The target was an Amphi-Trp domain-containing protein from Thermodesulfobacteriota, possibly a single domain of a longer chain.

Target sequence: MGREKLLFKSEEKKNSAEIVAFLRNIADKIEQDGSMTLLQGEDRVVLDFPSSMTMEIKVEDEEKRRKGTKRTFEIELEWYPDSDYKQRSVVIE

The binder was a nanobody, numbered here sequentially along its chain.

Starting sequence: EVQLVESGGGLVQTGDSLRLSCAASGSTSGITSSAWFRQAPGKQRELVARVNNDGYIIYADFAKVRFTISRDTAKQTVYLQMSSLRPEDTAVYYCAVNANLRRYWGQGTQVTVSS

Computed backbone of the complex, before any changes:
């Protein structure tokens, strides 16, 4: 059972060029800053990206009664923001 | 709420070194990264270096060789060691921390590098 606390949400129609620009901006922020600020109106969230993250990619279809098939492409990045842990390999003695 | 105090700026000559310090106080348990930014007159504020909780460090291209960011967690202090300073490094240097999905800024410390 997952209980999620919503920290930021946005839903906008964008044309293809706008989507490309947004995705490139995210990539630049990860690479050059290691951090990204999401801003919409008065909503503001600052994200710090660790050196590695879990990336999940998912494609799903959902049948809508009035509109037909809805296809979703999702890229999800996951990490633990409060960890200062450096993972060590398992050793057998 | 995090409070930041920078120190160590000043007037130096080309080729000199400086170490900037930034002491953090207040609610520091939620800090996820610490960083140095700089802003020269008439220019936008730009990242110099960032260190995340896991120790991952990102440097701006201009800083990669000459500057070193480091952190002393016992003192809640982040440092920027600047070497081989040049006139183009002249700027106000700002400490920043990201904590609890927010960014907090210090007041800045002036670094001026003369020819």
């Amino acid at each position: 059972m997952g209980r999620e606390k919503l920290l930021f949400k946005s839903e906008e129609k964008k044309n293809s060029a706008e989507i490309v620009a947004f995705l490139r901006n995210i990539a630049d922020k990860i690479e050059q800053d290691g951090s990204m600020t999401l801003l919409q109106g008065e909503d503001r969230v600052v994200l710090d990206f660790p050196s590695s993250m879990t990336m999940e990619i998912k494609v799903e279809d959902e049948e809508k009664r009035r509109k037909g098939t809805k296809r979703t492409f999702e890229i999800e990045l996951e990490w633990y923001p409060d960890s200062d842990y450096k993972q060590r390999s398992v050793v057998i003695e | 709420e995090v409070q930041l105090v920078e120190s160590g700026g000043g007037l130096v000559q080309t080729g000199d070194s400086l170490r900037l310090s930034c002491a953090a106080s207040g609610s520091t348990s939620g800090i996820t990264s610490s960083a140095w930014f700089r802003q020269a007159p008439g220019k936008q504020r730009e990242l110099v270096a960032r260190v995340n909780n896991d120790g991952y460090i990102i440097y701006a291209d201009f800083a990669k060789v000459r500057f070193t960011i480091s952190r002393d967690t016992a003192k809640q202090t982040v440092y920027l060691q600047m070497s081989s300073l040049r006139p183009e490094d002249t700027a106000v240097y700002y400490c920043a921390v990201n904590a609890n999905l927010r960014r907090y800024w210090g007041q800045g410390t002036q670094v001026t590098v003369s020819s």

The target's site ran from a helix ending at Asp33, across strands bearing Ser35, Val46 and Asp48, to loops containing Leu7, Phe49 to Ser51, and Trp79 to Asp84. All structures and binding effects described here were computed, and none was measured in a laboratory. Each variant was built from and compared with the reference, the best design so far, initially the starting sequence.

## Variant 1: R50G, N53G, R103G

The R50G, N53G, R103G variant was predicted to be a much weaker binder. In the reference, the binder's Arg50 hydrogen-bonded to the target's Asp33 backbone and lay against Ser35, Arg103 hydrogen-bonded to Ser35, and Asn53 only grazed the Pro81 loop. Glycine removed all three side chains and no reliable pose emerged, though no single change could be blamed.

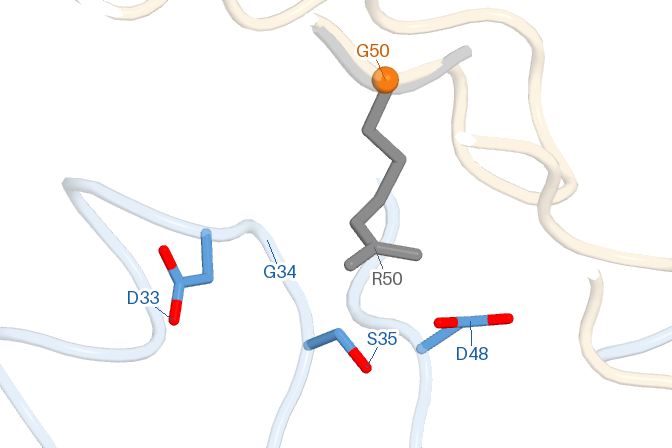
R50G, overlaid on the earlier pose near Asp33 and Ser35, with the old side chain gray, the new residue orange and the target blue. In every panel, a dashed line is a polar contact in that particular model; the description keeps to bonds found in a majority of the models.

## Variant 2: S33I, L101F, R102S

Per the model, S33I, L101F and R102S together probably impaired recognition severely. The binder's Ser33 had hydrogen-bonded to the target's Asp48, Leu101 had rested on Leu7 and Val45, and Arg102 had merely brushed Val46. The complex became uncertain, perhaps through loss of the serine hydroxyl or the bulk of phenylalanine.

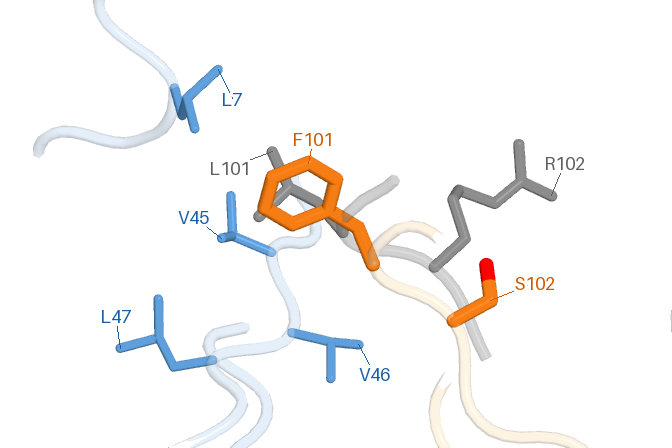
L101F and R102S beside the target's Leu7, Val45 and Val46.

## Variant 3: S33K, N52I, R102L

Under S33K, N52I and R102L, predicted binding was far worse. The changes replaced the binder's Ser33, a partner of the target's Asp48, and Asn52, which hydrogen-bonded to the Phe49 backbone, along with the peripheral Arg102. Although lysine could in principle pair with aspartate, no convincing pose was found.

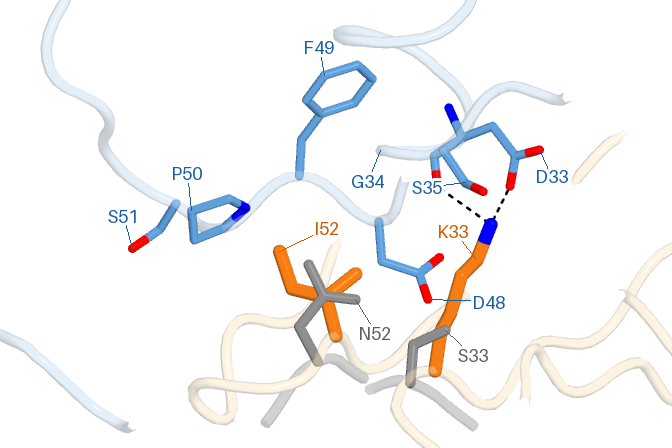
S33K and N52I near the target's Asp48 and Phe49.

## Variant 4: D54M

The D54M variant was the stronger binder in the prediction and became the reference. In CDR2, Asp54 had lain against the target's Pro50 and hydrogen-bonded to Ser51, whereas methionine touched Ser83. The binder also lost the Asn52 bond to Phe49 and the Thr32 contact with Pro81. The contacts did not explain the gain, but removing a negative charge near an acidic surface may have helped.

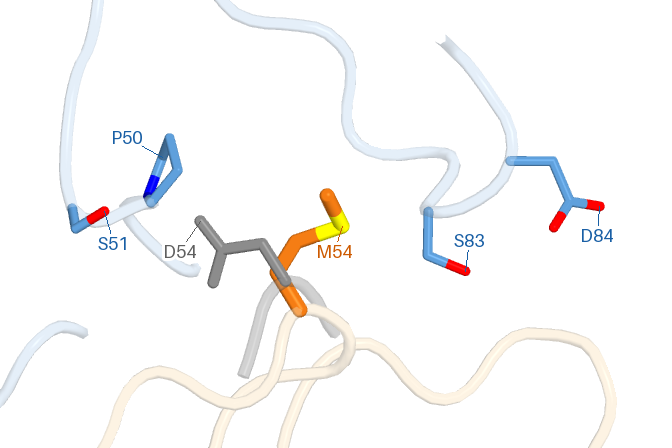
D54M among the target's Pro50, Ser51, Ser83 and Asp84.

## Variant 5: A99S

Per the model, A99S probably left recognition intact, and it was not kept. Neither alanine nor serine at this CDR3 position made lasting contact with the target. A new contact between the binder's Met54 and the target's Asp84 brought no evident benefit.

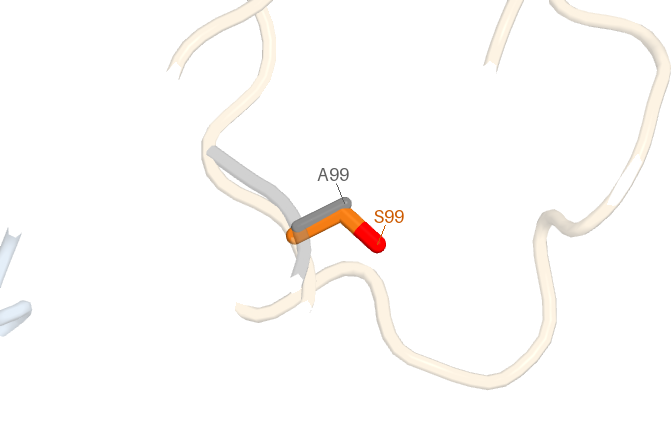
A99S, with no target residue close enough to be drawn.

## Variant 6: L101G

Under L101G, computed binding was much worse. The binder's Leu101 had leaned on the target's Leu7 while its backbone hydrogen-bonded to that of Val46. Glycine gave no dependable pose, suggesting that the hydrophobic side chain helped hold this backbone pairing in place.

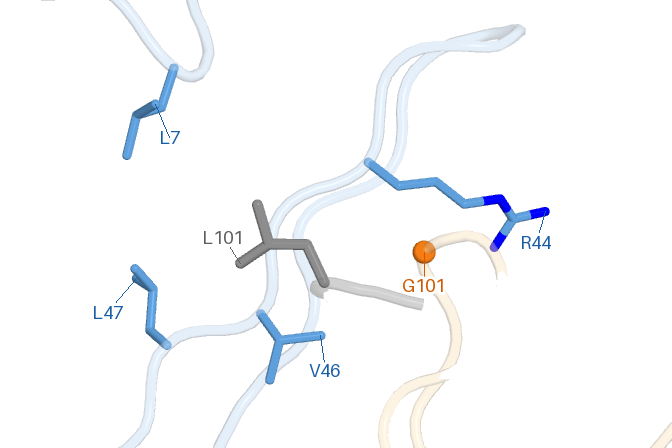
L101G near the target's Leu7 and Val46.

## Variant 7: R103F

The R103F variant was predicted to bind far more weakly. Arg103 in CDR3 had hydrogen-bonded to the target's Ser35. Phenylalanine offered neither a side-chain donor nor a positive charge, and either loss might explain why the pose became uncertain.

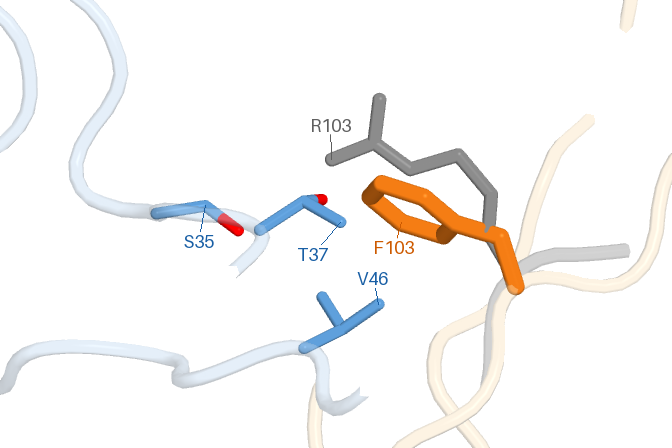
R103F beside the target's Ser35, Thr37 and Val46.

## Variant 8: R50K, R102G, R103Y

Per the model, R50K, R102G and R103Y probably damaged recognition heavily. In this reference, the binder's Arg50 formed a salt bridge with the target's Asp33 besides bonding to its backbone, Arg103 bonded to Ser35, and Arg102 skimmed Val46. Lysine kept the charge and tyrosine offered a donor, yet the combination could not be placed reliably.

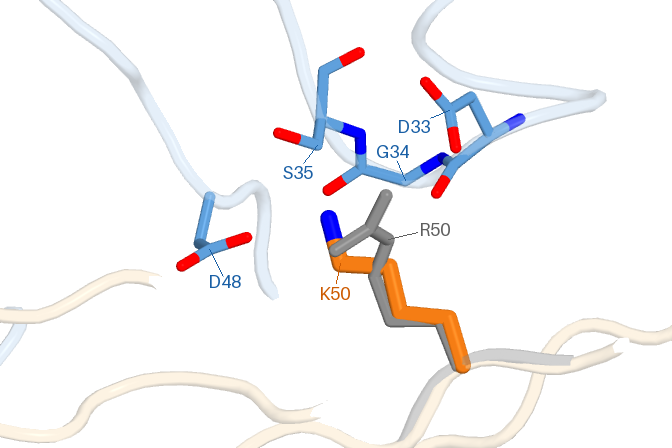
R50K, overlaid on the earlier pose near the target's Asp33 and Ser35.

## Variant 9: N98S

Under N98S, predicted binding was far poorer. The amide of Asn98 in CDR3 had bridged the target's Ser35 and Asp48 by hydrogen bonds, and the residue had rested against Val46. Serine, which yielded no trustworthy pose, was probably too short to span these neighboring strands.

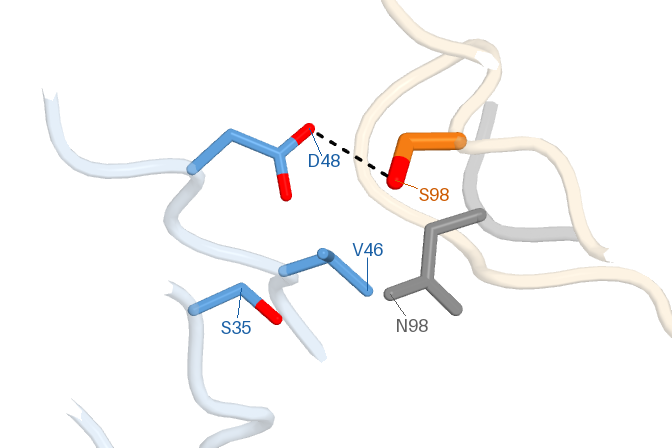
N98S facing the target's Ser35, Val46 and Asp48.

## Variant 10: R50L

The R50L variant was modelled as a much weaker binder. Leucine could supply neither the salt bridge nor the hydrogen bond that the binder's Arg50 had made with the target's Asp33. The failure to settle into a pose implied that hydrophobic bulk could not replace this polar anchor.

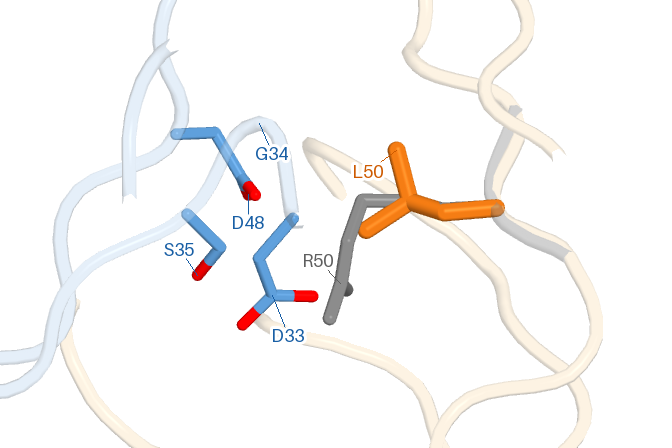
R50L, overlaid on the earlier pose near the target's Asp33 and Ser35.

## Variant 11: N52I

Per the model, N52I probably enhanced recognition, and it was carried forward with D54M. The binder's Asn52, by now only grazing the target's Phe49 to Ser51, gave way to an isoleucine seated against Gly34 and Phe49. Nonpolar packing plausibly repaid more than an amide with no hydrogen bond to the target. The binder's Thr32 and Tyr56 gained contacts with Pro81 and Pro50 respectively, while Asn53 lost a bond to the Pro81 backbone and Met54 left Ser83.

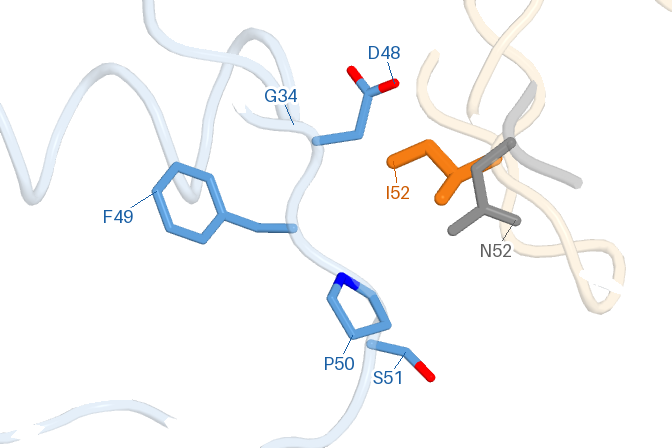
N52I beside the target's Gly34 and Phe49.

## Variant 12: N53Q, Y56Q, R102Q

Under N53Q, Y56Q and R102Q, computed binding was much worse. The binder's Tyr56 had covered the target's Pro50 and Ser51; glutamine bonded to the Ser51 backbone but left Pro50. Gln53 gave up the asparagine's contact with Ser83, and position 102 stayed marginal. Ile52 also disengaged from Gly34 and Phe49, so a general loosening of CDR2 may have been responsible.

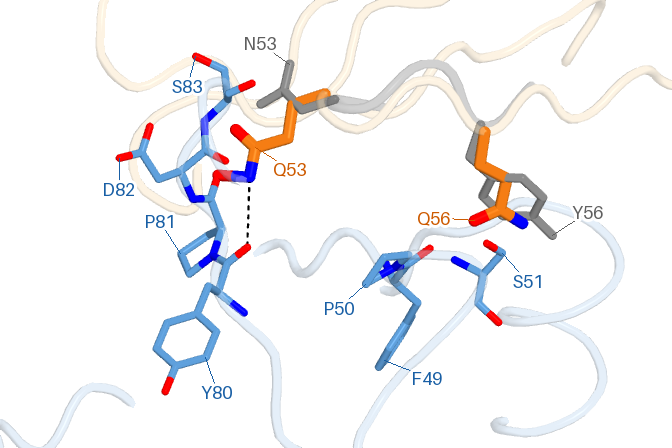
Y56Q and N53Q near the target's Pro50, Ser51, Pro81 and Ser83.

## Variant 13: M54D

The M54D variant was by far the weaker binder in the prediction. The binder's Met54 had no steady contact in this reference, while aspartate regained hydrogen bonds to the target's Ser51 and touched Pro50 and Tyr85. However, packing was lost between the binder's Ile52 and Phe49, Tyr56 and Pro50, and Arg50 and Asp33. As in variant 4, the cost of aspartate apparently outweighed its hydrogen bonds.

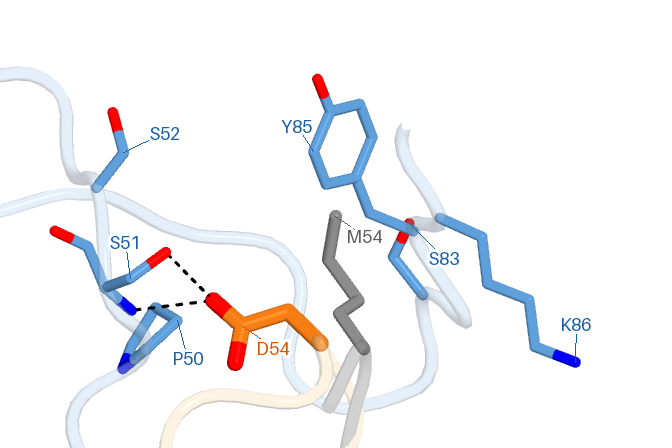
M54D near the target's Pro50, Ser51 and Tyr85.

## Variant 14: I52V

Per the model, I52V probably impaired recognition. The binder's Ile52 had fitted against the target's Gly34 and Phe49, whereas valine, one carbon smaller, scarcely reached Phe49 and Pro50. A nonpolar residue here seemed to need enough length to meet the surface.

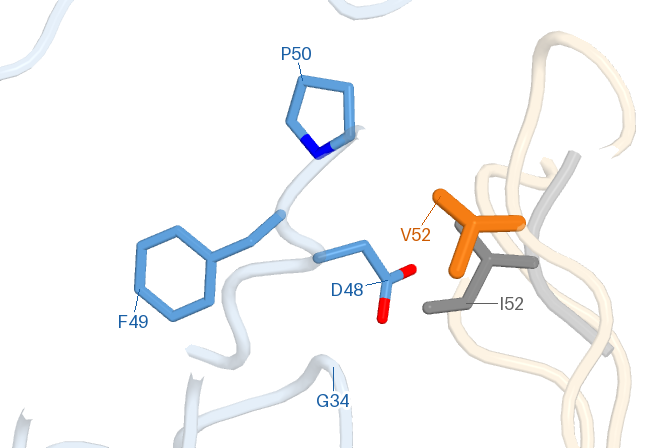
I52V near the target's Gly34, Phe49 and Pro50.

## Variant 15: L101R

Under L101R, predicted binding was far worse. The binder's Leu101 had sat against the target's Leu7 and Val45, beside its backbone pairing with Val46. Arginine brought a charge to this hydrophobic patch and, like glycine, gave no credible pose, consistent with a need for a nonpolar side chain.

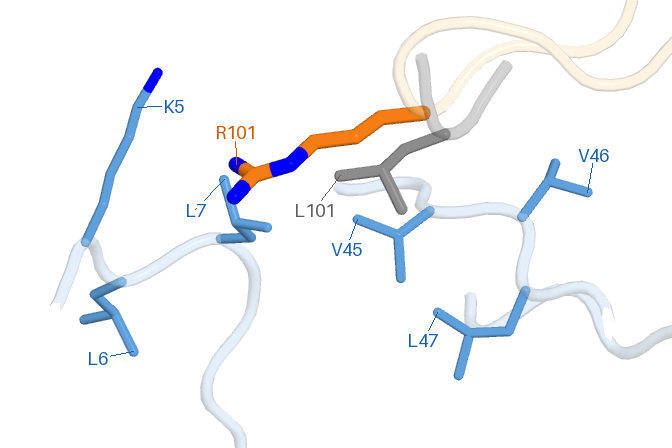
L101R, overlaid on the earlier pose near the target's Leu7, Val45 and Val46.

## Variant 16: T32S, I52N, Y56R

The T32S, I52N, Y56R variant was predicted to be the stronger binder and became the reference. The binder's Arg56 kept the tyrosine's contacts with the target's Pro50 and Ser51 and added hydrogen bonds to the Ile30 and Phe49 backbones, whose carbonyls suit a long donor. Asn52 traded isoleucine's packing for a bond to the Phe49 backbone, and Ser32 kept threonine's bond to Asp48 but left Pro81.

Elsewhere in the binder, Met54 settled against Asp48 and Phe49 and Asn53 bonded to the Pro81 backbone, while Ser33 lost its backbone bond to Asp48 and Leu47 left Asp33. The gain could not be assigned to any one change.

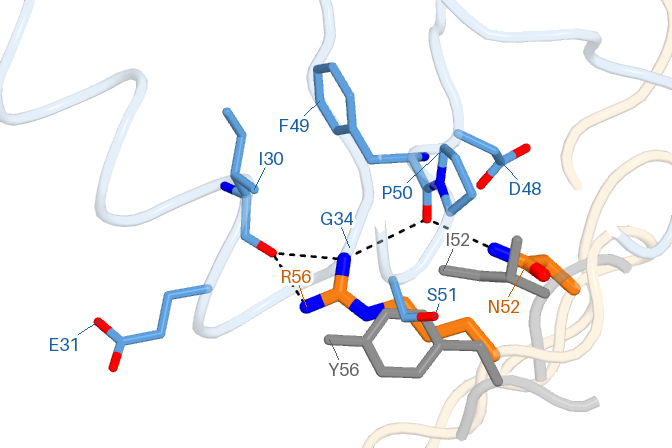
Y56R and I52N near the target's Ile30, Phe49, Pro50 and Ser51.

## Variant 17: N52D, G55K, N98Q

Per the model, N52D, G55K and N98Q probably impaired recognition severely. The binder's Asn52 had bonded to the target's Phe49 backbone, Gly55 had hardly touched Asp84, and Asn98 had linked Ser35 with Asp48. No secure pose remained. Aspartate's lack of a side-chain donor, lysine's bulk or glutamine's extra length could each have contributed.

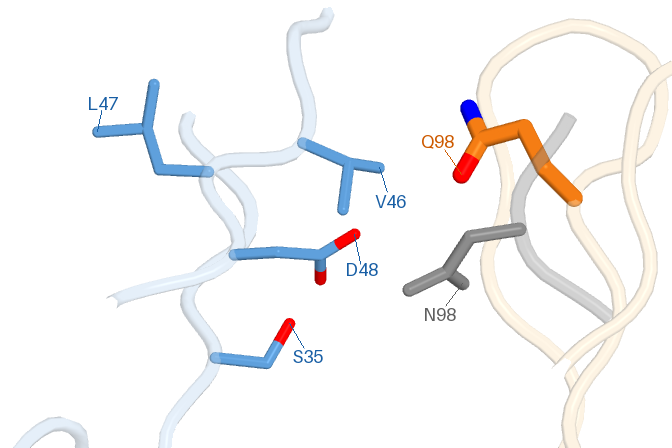
N98Q facing the target's Ser35, Val46 and Asp48.

## What the target favored

The best design was variant 16, which differed from the start by T32S, D54M and Y56R. It was predicted to bind far better than the starting nanobody, with moderate confidence in the modelled interface.

Final sequence: EVQLVESGGGLVQTGDSLRLSCAASGSTSGISSSAWFRQAPGKQRELVARVNNMGRIIYADFAKVRFTISRDTAKQTVYLQMSSLRPEDTAVYYCAVNANLRRYWGQGTQVTVSS

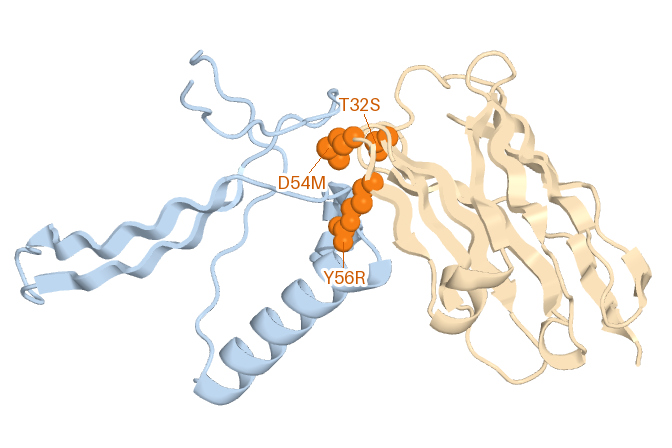
The final complex, with the target pale blue, the binder pale orange and the side chains that differ from the start as orange spheres.

The predictions favored keeping the binder's arginine at 50 against the target's Asp33, asparagine at 98 between Ser35 and Asp48, leucine at 101 on Leu7 and Val45, and arginine at 103 on Ser35. Small hydroxyl residues at 32 and 33 served Asp48, although neither position was tested alone.

The room for predicted improvement lay mainly in CDR2. Position 54 favored methionine, which finally lay against the target's Asp48, Phe49, Pro50, Trp79 and Pro81. Position 52 accepted a packing isoleucine or a hydrogen-bonding asparagine, depending on its neighbors, and Arg56 reached the target's backbone within the best combination. The predictions argued against aspartate at 54, valine in place of isoleucine at 52, a shortened side chain at 98, glycine or arginine at 101, and nonpolar replacements for Arg50 or Arg103.